# Substitutions in an antibody Fv against a BrnT family toxin

The target was a BrnT family toxin, part of a bacterial toxin–antitoxin system. The site was a largely helical surface rich in basic and aromatic side chains, bordered by strands and loops carrying acidic ones.

Target sequence: MATWDEAKRRRNIKDHGLDFAGCEAIWDNFTITREDIRHAYGEKRLVTFGILEGDAVVMVHTERRAGPHIISLRKAEKHEARYYFKVAKDYFK

Starting Fv: VH: QVQLVQSGAEVKKPGASVKVSCKASGYLSLLALINWVRQATGQGLEWMGWMVFGFRSTGYAQKFQGRVTMTRNTSISTAYMELSSLRSEDTAVYYCARDIELDEDIYRYAMEVWGQGTTVTVSS VL: QSVLTQPPSVSAAPGQKVTISCSGSSSNIGSRYVYWYQQLPGTAPKLLIYSNNKRPSGIPDRFSGSKSGTSATLGITGLQTGDEADYYCGTNDSTLKGHTVFGGGTKLTVL

Structure prediction before any mutation:
């Protein structure tokens, strides 16, 4: 079950126009997950590329025993969308 | 080879909206990247945004954010660009253009196939 | 007010060589591929050069592209009167979410 900080959820809606509520649907489709090593964090952070309602998105999250803890969610930039769809196309042939 | 054929010229009043169509005459992949670019008379090219043809993924230039919407009808291989709250400064030729096919280099873009252009005139 | 800077015009005689410059920054030309478009009077732009220096099929080798640092150059040799057109450089800018940016265009006159 996804969890999040409520203040971060509200900030994400303001900054990116996307709600953490319902974000688990990203795993209903093909996803690409990588470890985020840009900065030292207390918890290991993951970056997941996926699709929500036909729109390519980028989610930053940590893994906890109860499920993913969501840190941010935004629309993919052009090169990220191109990356996601190319990898998905190659995977499904 | 695909060709892009656009809808005809439009004359609009300030405050109205315009919707330009861009129909592919050949196969258009659902993964195709479609751009919209405009050009006022005697001026340079101005990029408006991109869209993935088969999906809702888009990116709009900041200048047009909130006024532009890019959509498509995949069953008829047609992309659309709608610009709202028109002003006289929006008078221009509007082009659709498809990027080159994606290869292993995800940063490699170029608008390979261009529509013929659609003249939109905004006058009172 | 274009992100990329081009000279407004250049000219040369038939048979000669001309170059058209395109100046940008580290966030665009310095880190991304450059492409060039030719626009003949009254027509849509046409892709002339992509990936800095590659020609699409059907573009003769008298058209060439290069870049160094934050600048790019289009070269045209053996000028013909049919080369009279507006020429635009383009690239993508990392500070603008990878959006396309264009130069202001250069009018080539063949005298």
């Amino acid at each position: 079950m996804a969890t999040w900080d409520e203040a971060k959820r509200r900030r994400n809606i303001k900054d990116h126009g996307l709600d953490f509520a319902g974000c688990e649907a990203i795993w209903d489709n093909f996803t690409i997950t990588r470890e985020d090593i840009r900065h030292a964090y207390g918890e290991k952070r993951l970056v997941t590329f996926g699709i929500l309602e036909g729109d390519a998105v980028v989610m930053v999250h940590t893994e906890r025993r109860a499920g993913p803890h969501i840190i941010s969610l935004r629309k993919a930039e052009k090169h990220e969308a191109r990356y996601y769809f190319k990898v998905a196309k190659d995977y499904f042939k | 080879q695909v060709q892009l054929v656009q809808s005809g010229a439009e004359v609009k009043k300030p405050g109205a909206s315009v919707k330009v169509s861009c129909k592919a005459s050949g196969y258009l992949s659902l993964l195709a990247l479609i751009n919209w670019v405009r050009q006022a008379t005697g001026q340079g090219l101005e990029w408006m945004g991109w869209m993935v043809f088969g999906f809702r993924s888009t990116g709009y230039a900041q200048k047009f954010q909130g006024r532009v919407t890019m959509t498509r009808n995949t069953s008829i291989s047609t992309a659309y660009m709608e610009l709202s709250s028109l002003r006289s400064e929006d008078t221009a030729v509007y082009y659709c253009a498809r990027d080159i096919e994606l290869d292993e280099d995800i940063y490699r873009y170029a608008m390979e196939v261009w529509g013929q252009g659609t003249t939109v005139t905004v006058s009172s | 007010q274009s992100v990329l800077t081009q000279p407004p015009s250049v000219s040369a005689a038939p048979g000669q060589k001309v170059t058209i410059s395109c100046s940008g920054s580290s966030s665009n030309i310095g880190s991304r591929y450059v492409y060039w478009y030719q626009q003949l009077p009254g027509t849509a732009p046409k892709l002339l050069i992509y990936s800095n220096n590659k020609r699409p099929s059907g573009i003769p080798d008298r058209f060439s592209g290069s870049k160094s640092g934050t600048s790019a150059t289009l070269g045209i040799t053996g000028l013909q009167t049919g080369d009279e057109a507006d020429y635009y450089c383009g690239t993508n800018d990392s500070t603008l979410k990878g959006h396309t940016v264009f130069g202001g265009g250069t009018k080539l006159t063949v005298l």

Every structure and binding effect described here was predicted by computer, not measured. Numbering runs sequentially along each chain. Antibody residues are marked heavy or light, and all others belong to the toxin. Each variant was compared with its parent, the best design up to that point.

## Heavy Ile106→Pro

Heavy Ile106, in CDR-H3, rested against Tyr83. With proline there, the variant was predicted to bind far better and became the parent. Proline touched both Tyr83 and His79, while hydrogen bonds appeared from heavy Tyr107 to His79 and from the heavy Asp103 backbone to Lys86. Proline restricts backbone rotation, so it may have held the loop in a shape suited to the helix.

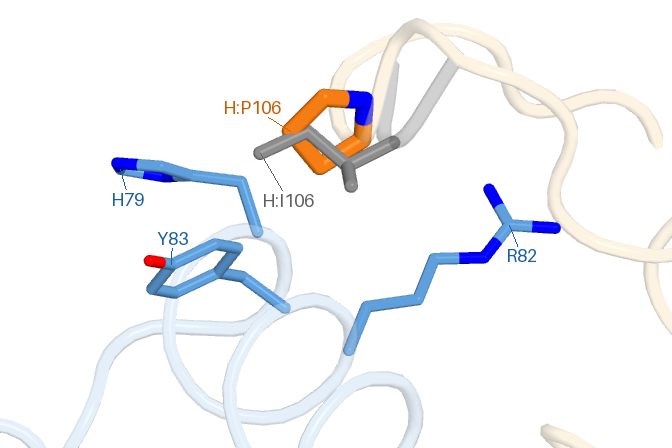
Heavy Ile106→Pro beside His79, Arg82 and Tyr83, with the old side chain gray, the new one orange and toxin residues blue. The close-ups each come from a single predicted structure, whose polar contacts are dashed; the discussion ignores those that don't recur across predictions.

## Heavy Tyr107→Ile

The neighboring heavy Tyr107 lay against His79 and hydrogen-bonded to it. Isoleucine ranked far worse. It still touched His79, but its hydrocarbon side chain could not supply the hydrogen bond, which probably contributed to the drop.

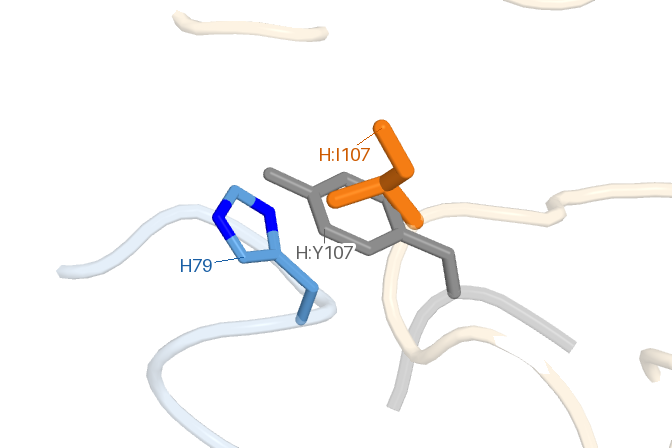
Heavy Tyr107→Ile beside His79.

## Heavy Asp99→Lys + heavy Tyr109→Leu

In CDR-H3, heavy Asp99 formed a salt bridge with Lys78, while heavy Tyr109 contacted Lys78, His79 and Arg82 and hydrogen-bonded to the His79 backbone. Predicted binding was far worse. The Fv docked differently, with the new lysine against Glu53 and the leucine lacking a stable partner. Repulsion from Lys78 was a plausible cause, though the two effects could not be separated.

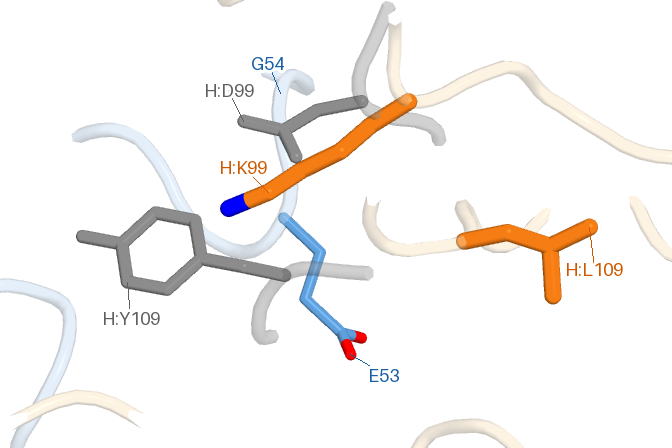
Heavy Asp99→Lys + heavy Tyr109→Leu near Glu53 and Gly54, with the parent laid onto the new pose.

## Heavy Ser57→His

Heavy Ser57, in CDR-H2, hydrogen-bonded to Asp55 and the Ala56 backbone. The histidine variant ranked far worse. Its ring touched more residues and bonded to the backbones of Ala56 and Ala76, but the Asp55 bond disappeared, and heavy Trp50 lost contact with Glu77 and Ala81. The extra bulk apparently disturbed a close polar fit.

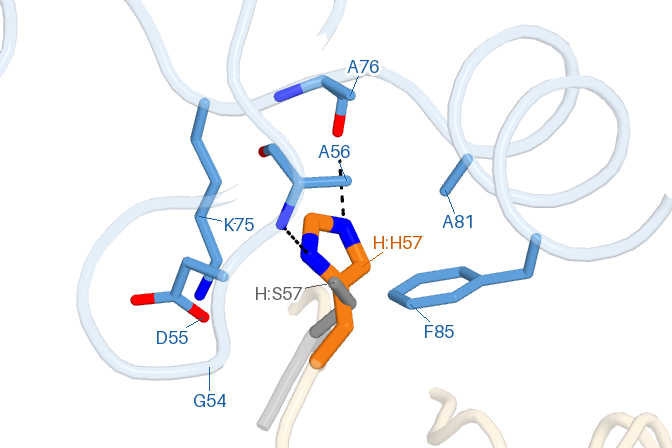
Heavy Ser57→His among Asp55, Ala56, Ala76 and Phe85.

## Light Lys97→Asn

In CDR-L3, light Lys97 lay against Glu77. Asparagine was predicted to bind far worse. It hardly reached Glu77, and a new salt bridge from light Arg32 to that glutamate did not compensate. Lysine's length and charge likely suited this acidic edge.

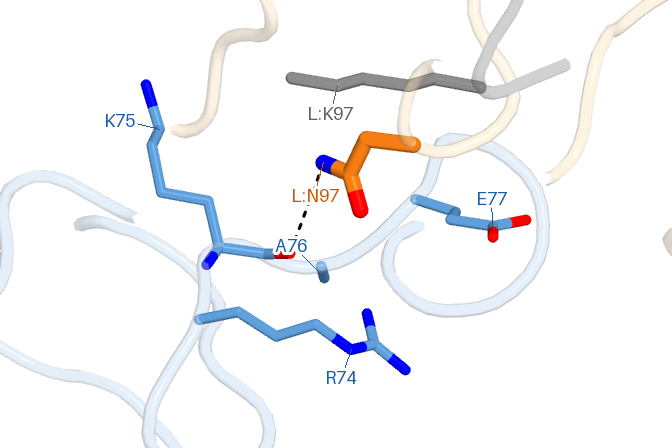
Light Lys97→Asn near Lys75, Ala76 and Glu77.

## Heavy Val52→Ile + heavy Tyr109→Gln

Heavy Val52, in CDR-H2, touched Phe85, and heavy Tyr109 spanned Lys78, His79 and Arg82. This pair ranked worse. Isoleucine preserved the Phe85 contact, whereas glutamine reached only Lys78, although heavy Asp99 gained a salt bridge with Arg82. Losing the broad aromatic ring seemed the likelier cost, but neither substitution was tested alone.

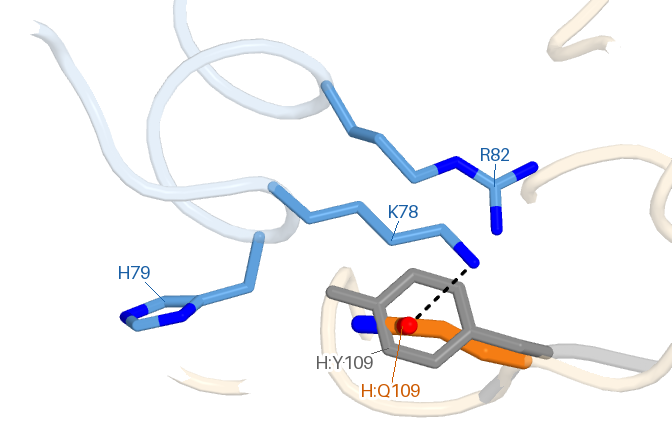
Heavy Tyr109→Gln beside Lys78, His79 and Arg82.

## Heavy Asp99→Tyr

Here heavy Asp99, the salt-bridge partner of Lys78, was replaced on its own. The variant ranked far worse. No reliable docking arrangement emerged, so its contacts could not be read. Exchanging a small acid for a large neutral ring presumably removed charge pairing and crowded the site.

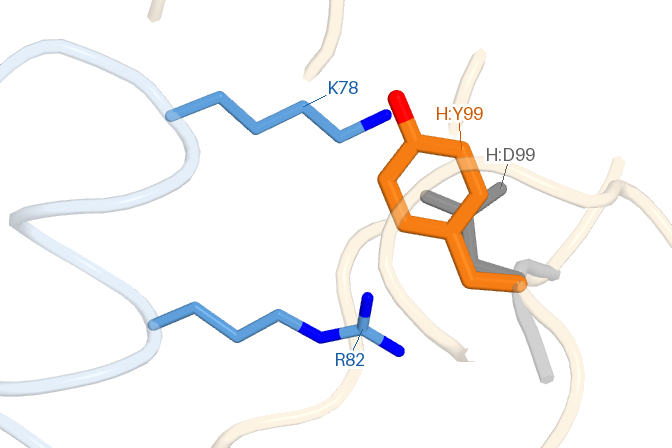
Heavy Asp99→Tyr near Lys78 and Arg82, with the variant laid onto the parent's pose.

## Heavy Tyr107→Gly

Heavy Tyr107 offered His79 both a ring surface and a hydrogen bond. With glycine, the Fv was predicted to bind far worse. Contact with His79 almost vanished at this position, and glycine's flexibility may also have loosened the loop. As with isoleucine, the result suggested that tyrosine's hold on His79 mattered.

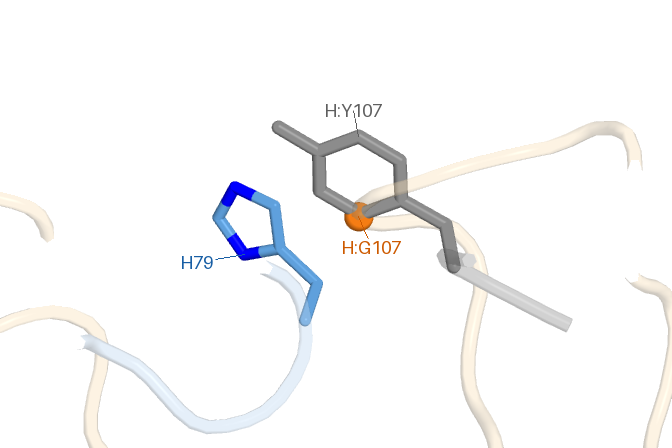
Heavy Tyr107→Gly beside His79.

## Heavy Leu31→Tyr + heavy Leu102→Glu

Heavy Leu31, in CDR-H1, touched Phe85, while heavy Leu102, in CDR-H3, lay against Arg82 and Lys86. The variant ranked better, and both substitutions were carried forward. Tyrosine kept Phe85 and extended to Lys89, hydrogen-bonding to its backbone, while glutamate only grazed Arg82. The gain could have come from tyrosine's reach, from negative charge near a basic helix, or from both.

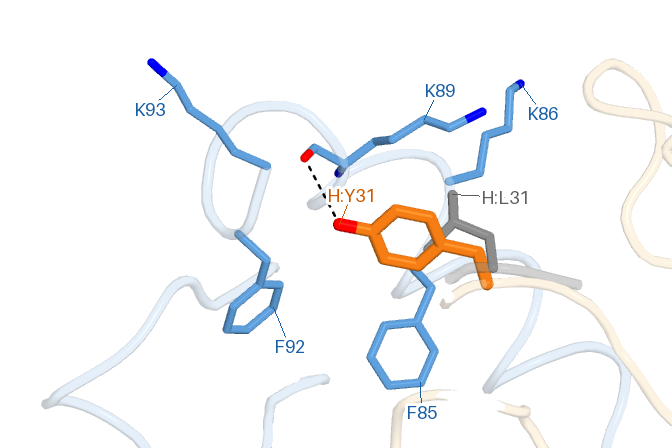
Heavy Leu31→Tyr near Phe85, Lys86, Lys89 and Phe92.

## Heavy Tyr31→Asn + heavy Ser57→Thr

Heavy Tyr31 now covered Phe85 and Lys89, and heavy Ser57 still bonded to Asp55 and Ala56. Changing both made predicted binding far worse. Asparagine retained only Phe85. Threonine touched Phe85 and bonded to the Gly54 and Ala56 backbones but, like histidine, gave up Asp55. Either loss could have mattered.

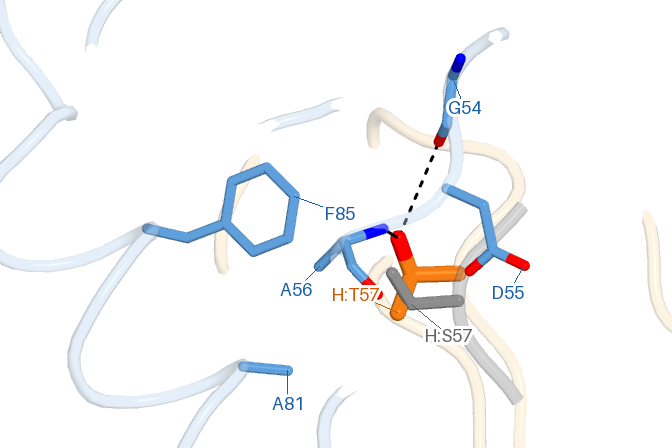
Heavy Ser57→Thr among Gly54, Asp55, Ala56 and Phe85.

## Heavy Ile100→Val

Heavy Ile100, in CDR-H3, hydrogen-bonded to Arg82 through its backbone. Valine ranked about the same, and the parent was retained. The bond persisted, probably because trimming one carbon left the main chain in place.

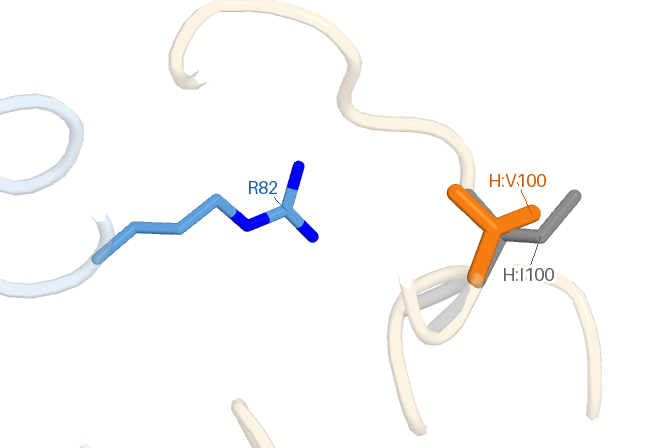
Heavy Ile100→Val beside Arg82.

## Heavy Ser57→Met + heavy Arg108→His

Heavy Ser57 engaged Asp55 and Ala56, while the backbone of heavy Arg108, in CDR-H3, bonded to Arg82. This combination ranked far worse and gave no trustworthy model of the complex. Methionine's bulk and lack of a hydroxyl may have been at fault, but the histidine could also have contributed.

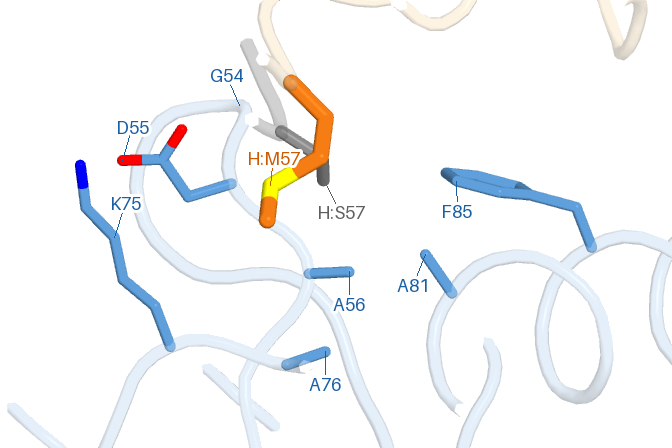
Heavy Ser57→Met near Asp55, Ala56, Ala81 and Phe85.

## Heavy Trp50→Tyr + light Thr100→His

Heavy Trp50, in CDR-H2, covered Glu77, Lys78 and Ala81, whereas light Thr100, in CDR-L3, only brushed Lys78. The variant was predicted to bind far worse. Histidine gained a hydrogen bond to Lys78, but the new tyrosine touched Lys78 alone, and heavy Tyr109 lost Arg82. Reduced packing may have outweighed the added bond, though neither substitution was isolated.

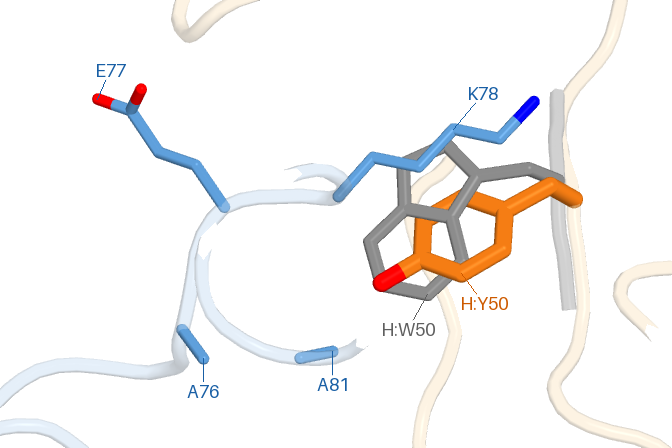
Heavy Trp50→Tyr beside Glu77, Lys78 and Ala81.

## Heavy Arg56→Asp + heavy Tyr109→Glu

Heavy Arg56, in CDR-H2, touched Gly54 and Asp55 and shared a main-chain hydrogen bond with Gly54. Heavy Tyr109 lay across Lys78, His79 and Arg82. The two acids together ranked worse. Aspartate kept the Gly54 interactions but lost the like-charged Asp55. Glutamate formed a salt bridge with Lys78 but left His79 and Arg82, suggesting that charge pairing could not replace the lost surface contact.

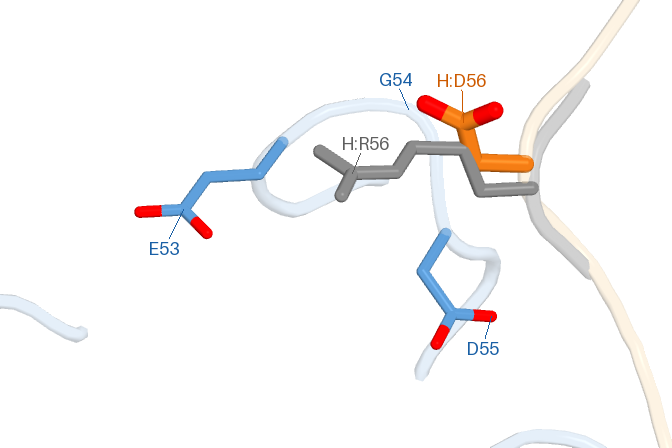
Heavy Arg56→Asp near Glu53, Gly54 and Asp55.

## Heavy Asp99→Trp + heavy Tyr109→Ser

Heavy Asp99 and heavy Tyr109 both met Lys78, one by charge and the other by packing. Their replacement ranked far worse. Tryptophan merely skimmed Arg82, serine offered just a hydrogen bond to Lys78, and heavy Asn35 lost its own bond to that lysine. The pair probably dismantled the pocket around Lys78.

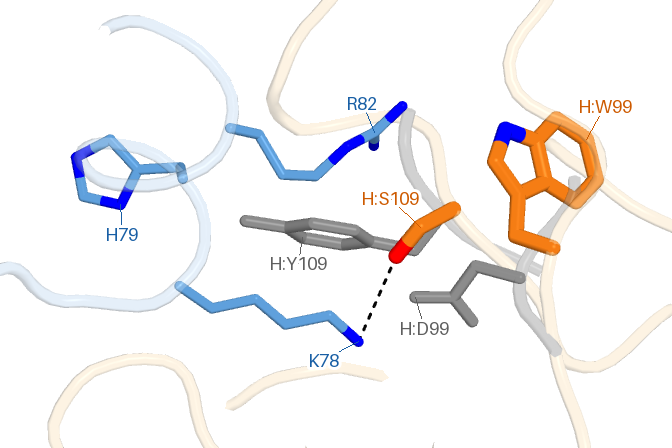
Heavy Asp99→Trp + heavy Tyr109→Ser beside Lys78, His79 and Arg82.

## Heavy Leu33→Phe

Heavy Leu33, in CDR-H1, sat against Lys78 and Arg82. Phenylalanine was predicted to bind better and was kept. It held both contacts and added Ala81 and Phe85. The ring likely filled space along the helix, outweighing the loss of the heavy Trp50 contact with Glu77 and the heavy Tyr109 bond to His79.

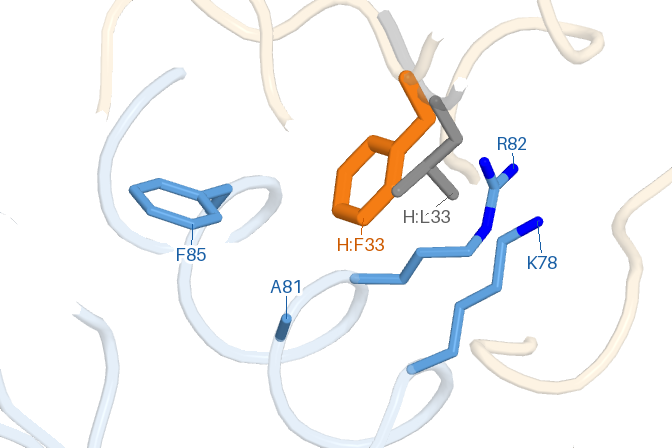
Heavy Leu33→Phe among Lys78, Ala81, Arg82 and Phe85.

## The resulting Fv

The best design carried heavy Leu31→Tyr + heavy Leu33→Phe + heavy Leu102→Glu + heavy Ile106→Pro, and it ranked far better than the start.

Final Fv: VH: QVQLVQSGAEVKKPGASVKVSCKASGYLSLYAFINWVRQATGQGLEWMGWMVFGFRSTGYAQKFQGRVTMTRNTSISTAYMELSSLRSEDTAVYYCARDIEEDEDPYRYAMEVWGQGTTVTVSS VL: QSVLTQPPSVSAAPGQKVTISCSGSSSNIGSRYVYWYQQLPGTAPKLLIYSNNKRPSGIPDRFSGSKSGTSATLGITGLQTGDEADYYCGTNDSTLKGHTVFGGGTKLTVL

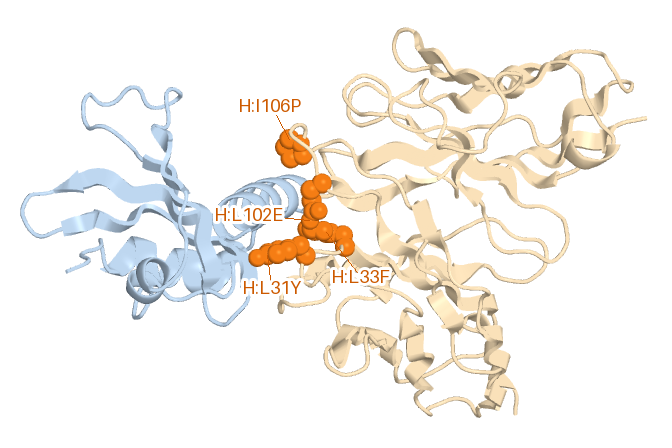
The whole final complex, with the toxin pale blue, the Fv pale orange and side chains that differ from the start as orange spheres.

## What this target wants from a binder

The predictions favored a small acid at heavy 99, paired with Lys78 and Arg82 in the final model, with aromatic packing around it from heavy Phe33, heavy Trp50 and heavy Tyr109. Near His79 they preferred proline at heavy 106 and tyrosine at heavy 107. The acidic edges suited a small hydroxyl side chain, serine, at heavy 57 and a long positive one at light 97. Heavy Tyr31, reaching Phe85 and Lys89, was favored together with heavy Glu102. Support for those two, as for heavy Trp50 and heavy Tyr109, came only from paired substitutions.

The predictions argued against bulk or positive charge at heavy 99, larger residues at heavy 57, and shrinking the interface aromatics. New contacts tended to help only when the existing polar links to Lys78 and Asp55 survived.